Mutating a helical minibinder against a Corynebacterium regulator

The target was a putative transcriptional regulator from Corynebacterium, possibly just one domain of it. Its binding site was mostly helical, with a nonpolar stretch flanked by charged residues.

Target sequence: MATTTVTTVTTGPSRAQSSAGESSVLLREALGMALRTFRADQSMTLRELAEIARVSPGYISELERGRKEVSSELLAAICHALGVSVSDVLFDAAARVAMPSIQDELAATTPAAAE

Starting binder, a 94-residue miniprotein: SPLLKKYKKWLRYSVSTFLSIYVSFLEAKANGDPELIKAIKKEHKIIMKKYKKEKKKFMKAFRKKDGDDDDDDDDDDDDDDDDDDDDDDDDDDD

Two binder helices lay along the site. At one end they met the target's T37 to D41, in the middle its F91, A95 and M99 beside the acidic D88 and D92, and at the far end its I102 to P111.

Every structure and binding outcome here was computed, and nothing was measured. Each step mutated the best binder so far, called the parent, and was compared with it.

1. L11->T/K57->I/D66->A came out about level with the parent in the prediction. In the binder's first helix, L11 had rested against the target's F91, D92 and A95, while the smaller threonine reached only F91. Alanine at 66 gave up a salt bridge to target R39, and position 57 stayed off the interface. New contacts from binder V15 to target A95 and binder M48 to target Q103 may have offset the losses. The starting design remained the parent.

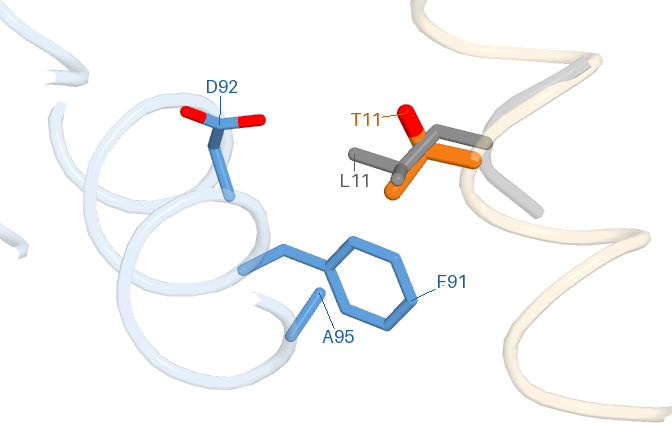
L11->T beside target F91, D92 and A95, with the old side chain gray, the new one orange and target residues blue. In every panel, a dashed line is a polar contact in that particular model; only those that persist from model to model count as bonds in the text.

2. L11->I/P34->A/M59->E fell far behind in the prediction and was dropped. Isoleucine, like threonine, kept only target F91. In the second helix, alanine at 34 touched target P111 and A112, while glutamate at 59 lost methionine's faint contact with target T37 and R96. Since a similar loss at position 11 had been tolerated in step 1, the contacts did not explain so large a fall.

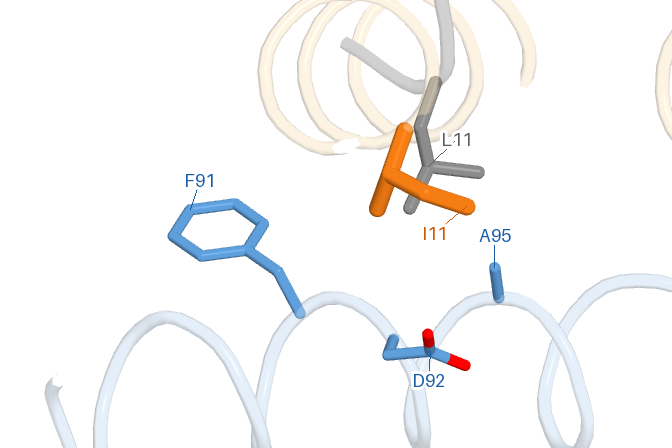
L11->I with target F91, D92 and A95.

3. L3->D/F25->I/Y51->H also came out far behind, and the prediction could not place the binder reliably. In the parent, F25 had spread its ring over the target's E105, L106 and T109, and Y51 had leaned on target M99. Smaller side chains may have covered those surfaces poorly. Position 3 had only grazed target D41, but aspartate there risked charge repulsion. The parent was kept.

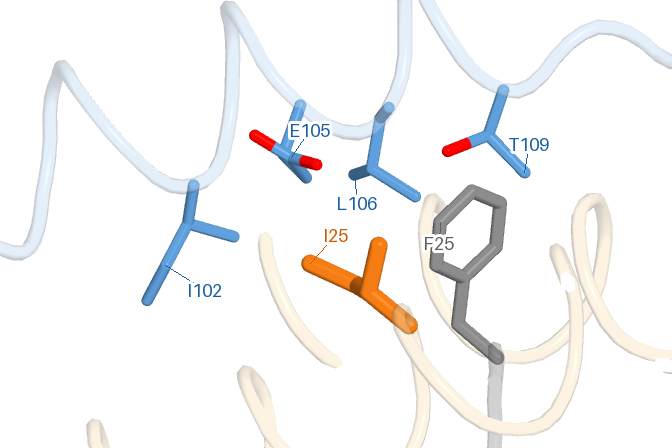
F25->I near target I102, E105, L106 and T109.

4. L26->A/F62->M finished far behind in the prediction, with no dependable binding arrangement, and was discarded. L26 had only brushed target E105, whereas F62, late in the second helix, had lain against target T37 and D41. Exchanging that flat ring for a flexible chain was a plausible cause, though the two mutations were not separated.

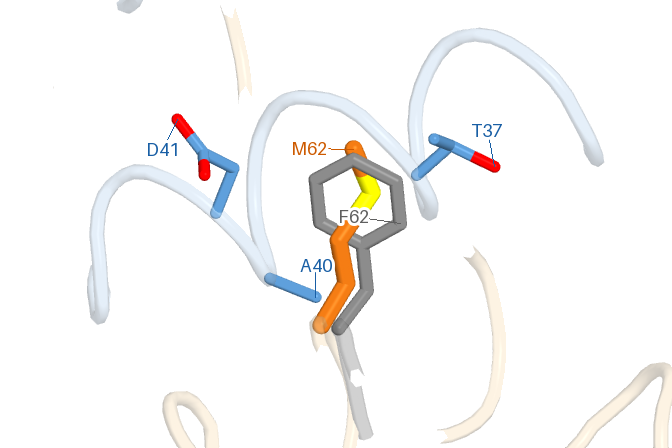
F62->M beside target T37, A40 and D41.

5. Y22->F/K65->N came out behind in the prediction, so the parent stayed. Phenylalanine kept tyrosine's contact with target I102 and E105 but lacked the hydroxyl that had hydrogen-bonded to E105. K65 had formed a salt bridge with target D41 and hydrogen bonds involving the backbone around D41 and S43; the short, neutral asparagine merely skimmed that region. Binder R12 also lost its salt bridge to target D88. Together, these polar losses probably mattered.

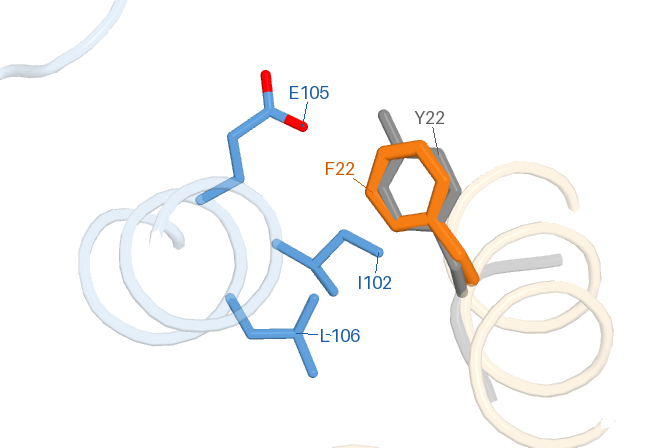
Y22->F with target I102, E105 and L106.

6. With L4->A/Y7->Q/K52->Y, the design landed far behind in the prediction and was set aside, its position on the target uncertain. Near the start of the first helix, L4 had touched target F38 and D41, and Y7 had both lain against and hydrogen-bonded to target D92. Glutamine could still donate a hydrogen bond but offered less reach and no ring. K52 had had no stable partner on the target.

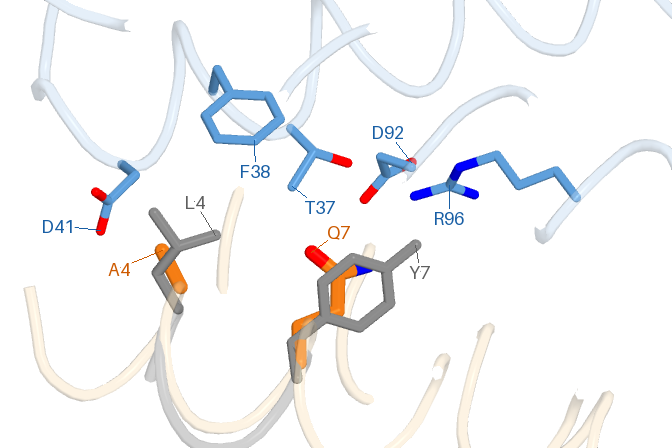
Y7->Q and L4->A among target T37, F38, D41, D92 and R96.

7. F25->H/Y51->M trailed far behind in the prediction, with no trustworthy complex, and was not kept. Histidine retained a ring where F25 had met target L106 and its neighbors, but a smaller, more polar one. Methionine removed the ring that had faced target M99. These positions had also changed together in step 3, so their effects remained entangled.

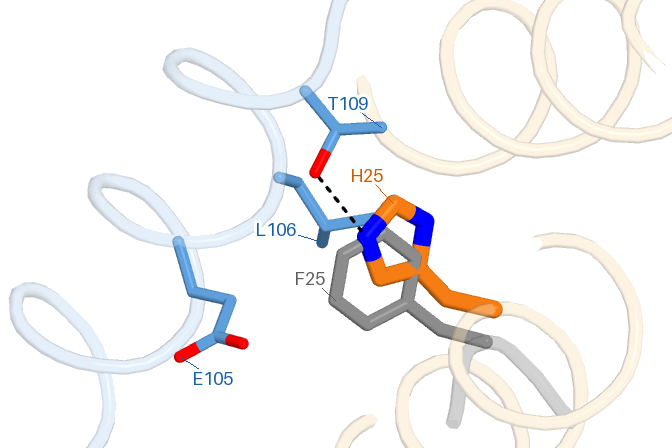
F25->H facing target E105, L106 and T109.

8. L4->F/F25->V/D79->G came out far behind in the prediction and gave no reliable placement. Valine was probably too short to span target E105, L106 and T109 as F25 had, and phenylalanine at 4 may have crowded target F38 and D41. D79, in the binder's acidic tail, had made no lasting target contact. The parent was unchanged.

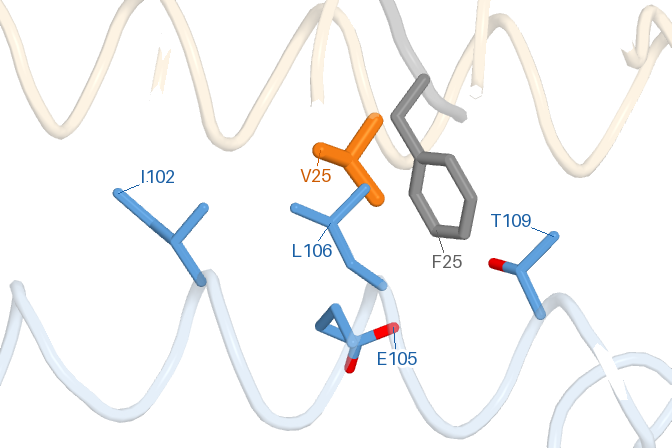
F25->V near target I102, E105, L106 and T109.

9. F25->L/P34->W/M48->I was likewise far behind in the prediction, without a credible docking, and was dropped. Leucine preserved the nonpolar character of F25 opposite target L106, but not its flat face. Tryptophan added great bulk where P34 had met target P111, and isoleucine shortened the side chain that had reached target M99. Any of these could have spoiled the fit.

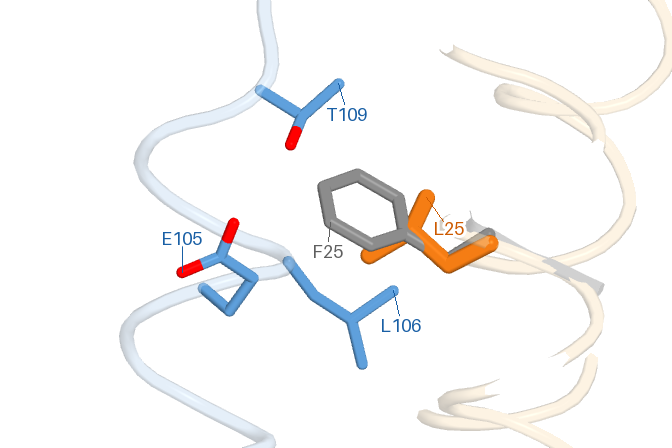
F25->L with target E105, L106 and T109.

10. For F62->L/K65->Q/D79->P, the prediction put the design far behind and left its binding mode unresolved. The first two mutations both affected the hold on target D41: leucine removed the ring lying over it and T37, and glutamine removed the charge that had paired with it. Position 79 had been clear of the interface. None was carried forward.

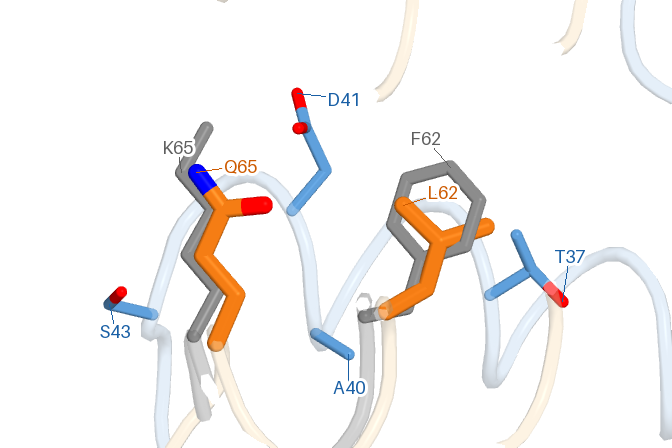
K65->Q and F62->L, laid onto the parent's pose, near target T37, A40, D41 and S43.

11. Y7->F/L11->A/F62->V ended far behind in the prediction, again with no convincing complex, and was discarded. Phenylalanine could not supply Y7's hydrogen bond to target D92. Alanine removed most of the side chain that had covered target F91 and A95, and valine offered much less surface to target T37 and D41. The combined losses may have been too much.

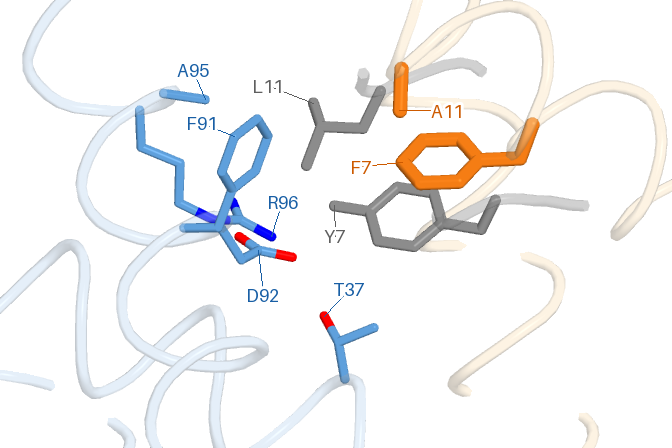
Y7->F and L11->A, overlaid on the parent's pose, with target T37, F91, D92, A95 and R96.

12. F25->M/F62->L/D66->Q came out far behind in the prediction, could not be placed with confidence, and was not kept. It removed aromatic rings at both ends of the interface, opposite target L106 and target T37. It also neutralized the partner of target R39, but step 1 had tolerated losing that salt bridge, which made the rings the likelier explanation.

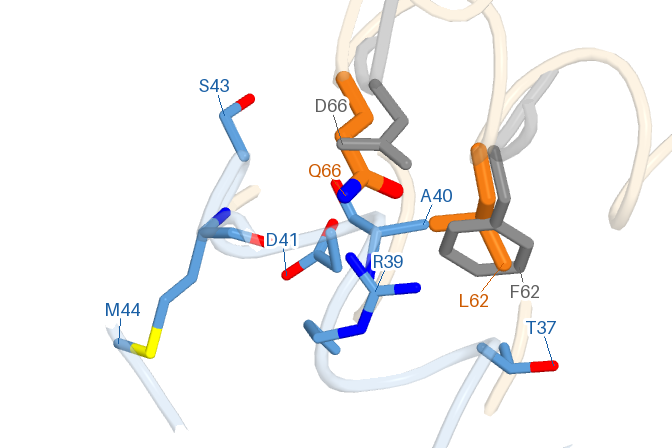
D66->Q and F62->L, set onto the parent's pose, beside target T37, R39, A40, D41, S43 and M44.

13. Y22->R/H44->F came out ahead in the prediction. Arginine kept the contact with target I102 and replaced tyrosine's hydrogen bond to target E105 with a salt bridge, its long chain and charged tip suiting that mixed surface. On the second helix, H44 had touched target Q103 and L106; the more hydrophobic phenylalanine kept these and also reached I102. Either or both could have produced the gain, and the pair was carried into the new parent.

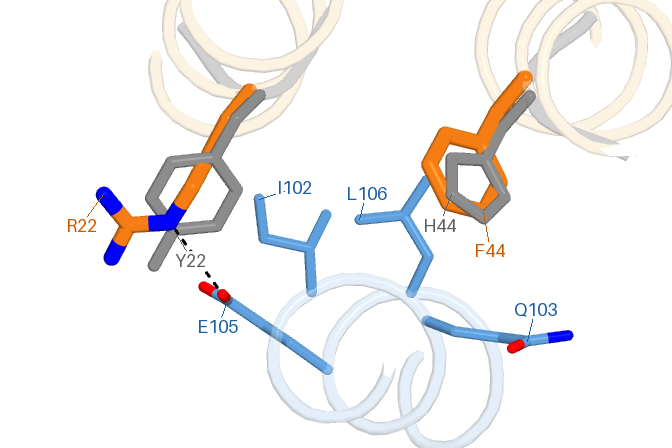
H44->F and Y22->R with target I102, Q103, E105 and L106.

14. L3->F/Y7->H fell far behind the new parent in the prediction, with its placement in doubt, and was dropped. L3 had made only glancing contact with target D41. Histidine at 7 was shorter than tyrosine and may have failed to reach target D92, although the added bulk at 3 could also have contributed.

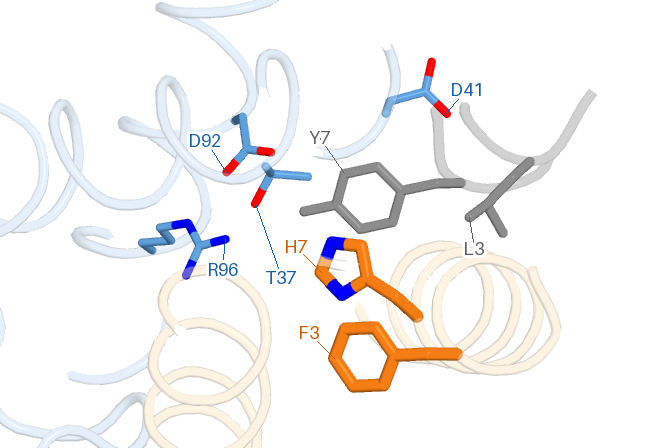
Y7->H and L3->F, laid onto the parent's pose, near target T37, D41, D92 and R96.

15. V15->A/R22->I/K52->R finished far behind in the prediction and yielded no reliable complex. Alanine trimmed the side chain that had sat against target F91. Isoleucine at 22 could suit target I102 but offered nothing polar to E105, echoing step 5. The mutation at 52 preserved the charge of a residue that had scarcely reached target Q103. The parent stood.

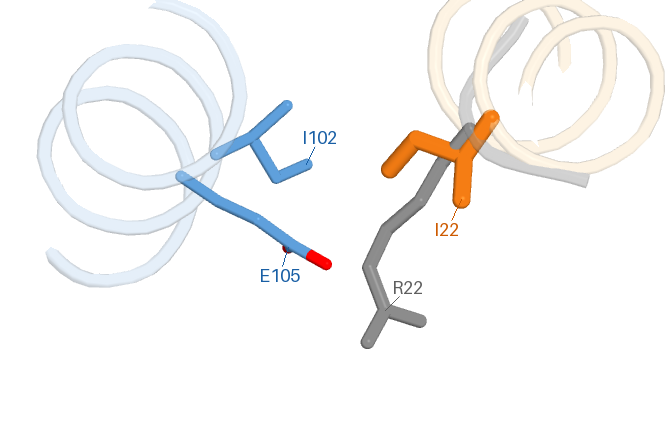
R22->I, overlaid on the parent's pose, with target I102 and E105.

16. L4->G/D73->T/D75->E came out ahead in the prediction. Glycine gave up leucine's side-chain contacts with target F38 and D41, but its backbone hydrogen-bonded to D41, and binder K8 now lay against F38. Removing the side chain may have let the helix settle closer; alanine at 4 had fared differently in step 6, but alongside other mutations. Positions 73 and 75 made no steady target contact before or after, though an indirect effect was possible. All three mutations entered the parent.

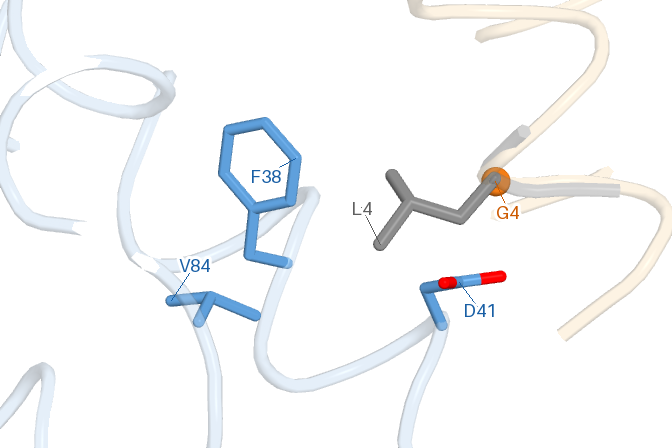
L4->G beside target F38, D41 and V84.

17. K8->R/L11->T came out far behind in the prediction and was not kept. Arginine preserved lysine's contact with target F38 and its salt bridge to D88, while threonine kept target F91 and D92 but lost A95. Elsewhere, binder V15 shifted from target M99 to A95, binder Y7 and F18 gained contacts, and binder I37 and K38 lost target P111. That suggested a shifted binder, but the contacts did not settle the cause, especially as L11->T had been tolerated in step 1.

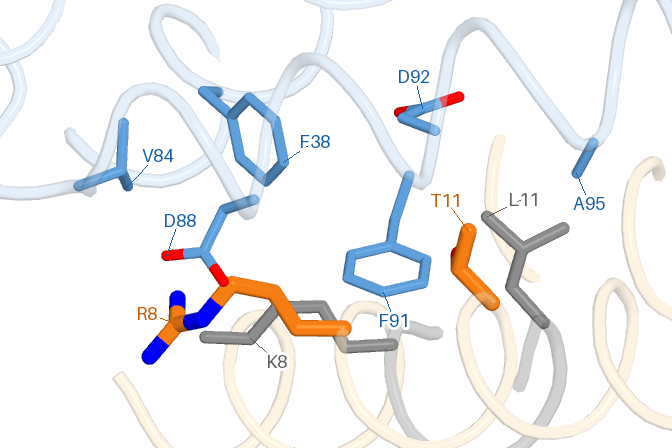
K8->R and L11->T among target F38, V84, D88, F91, D92 and A95.

The best design overall was that of step 16, carrying L4->G/Y22->R/H44->F/D73->T/D75->E. It came out ahead of the start in the prediction, with a confidently modelled interface.

Final sequence: SPLGKKYKKWLRYSVSTFLSIRVSFLEAKANGDPELIKAIKKEFKIIMKKYKKEKKKFMKAFRKKDGDDDDDTDEDDDDDDDDDDDDDDDDDDD

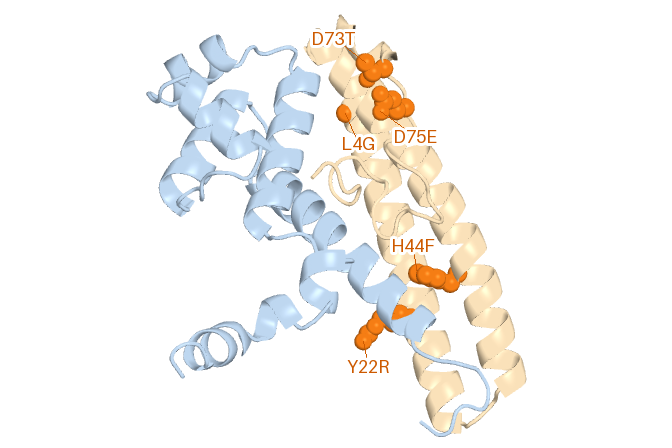
The whole final complex, with the target pale blue, the binder pale orange and side chains that differ from the start as orange spheres.

What did this target want from a binder? Since mutations always came in groups, the lessons were inferences. The predictions favored nonpolar cover along the middle of the site, with binder L11 and V15 on target F91, and binder F18, M48 and Y51 on target M99. They favored aromatic rings toward both ends: binder F25 and F44 around target L106, and binder F62 over target T37 and D41.

The target's acidic residues were best served by long side chains with charged or hydrogen-bonding tips: binder Y7 for D92, K8 for D88, R22 for E105 and K65 for D41. Binder position 4 did well as glycine, meeting target D41 through its backbone, while the salt bridge from binder D66 appeared dispensable. The predictions argued against replacing Y7, F25, Y51 or F62, even with similar residues, against a purely nonpolar side chain at 22, and against removing the positive charge at 65.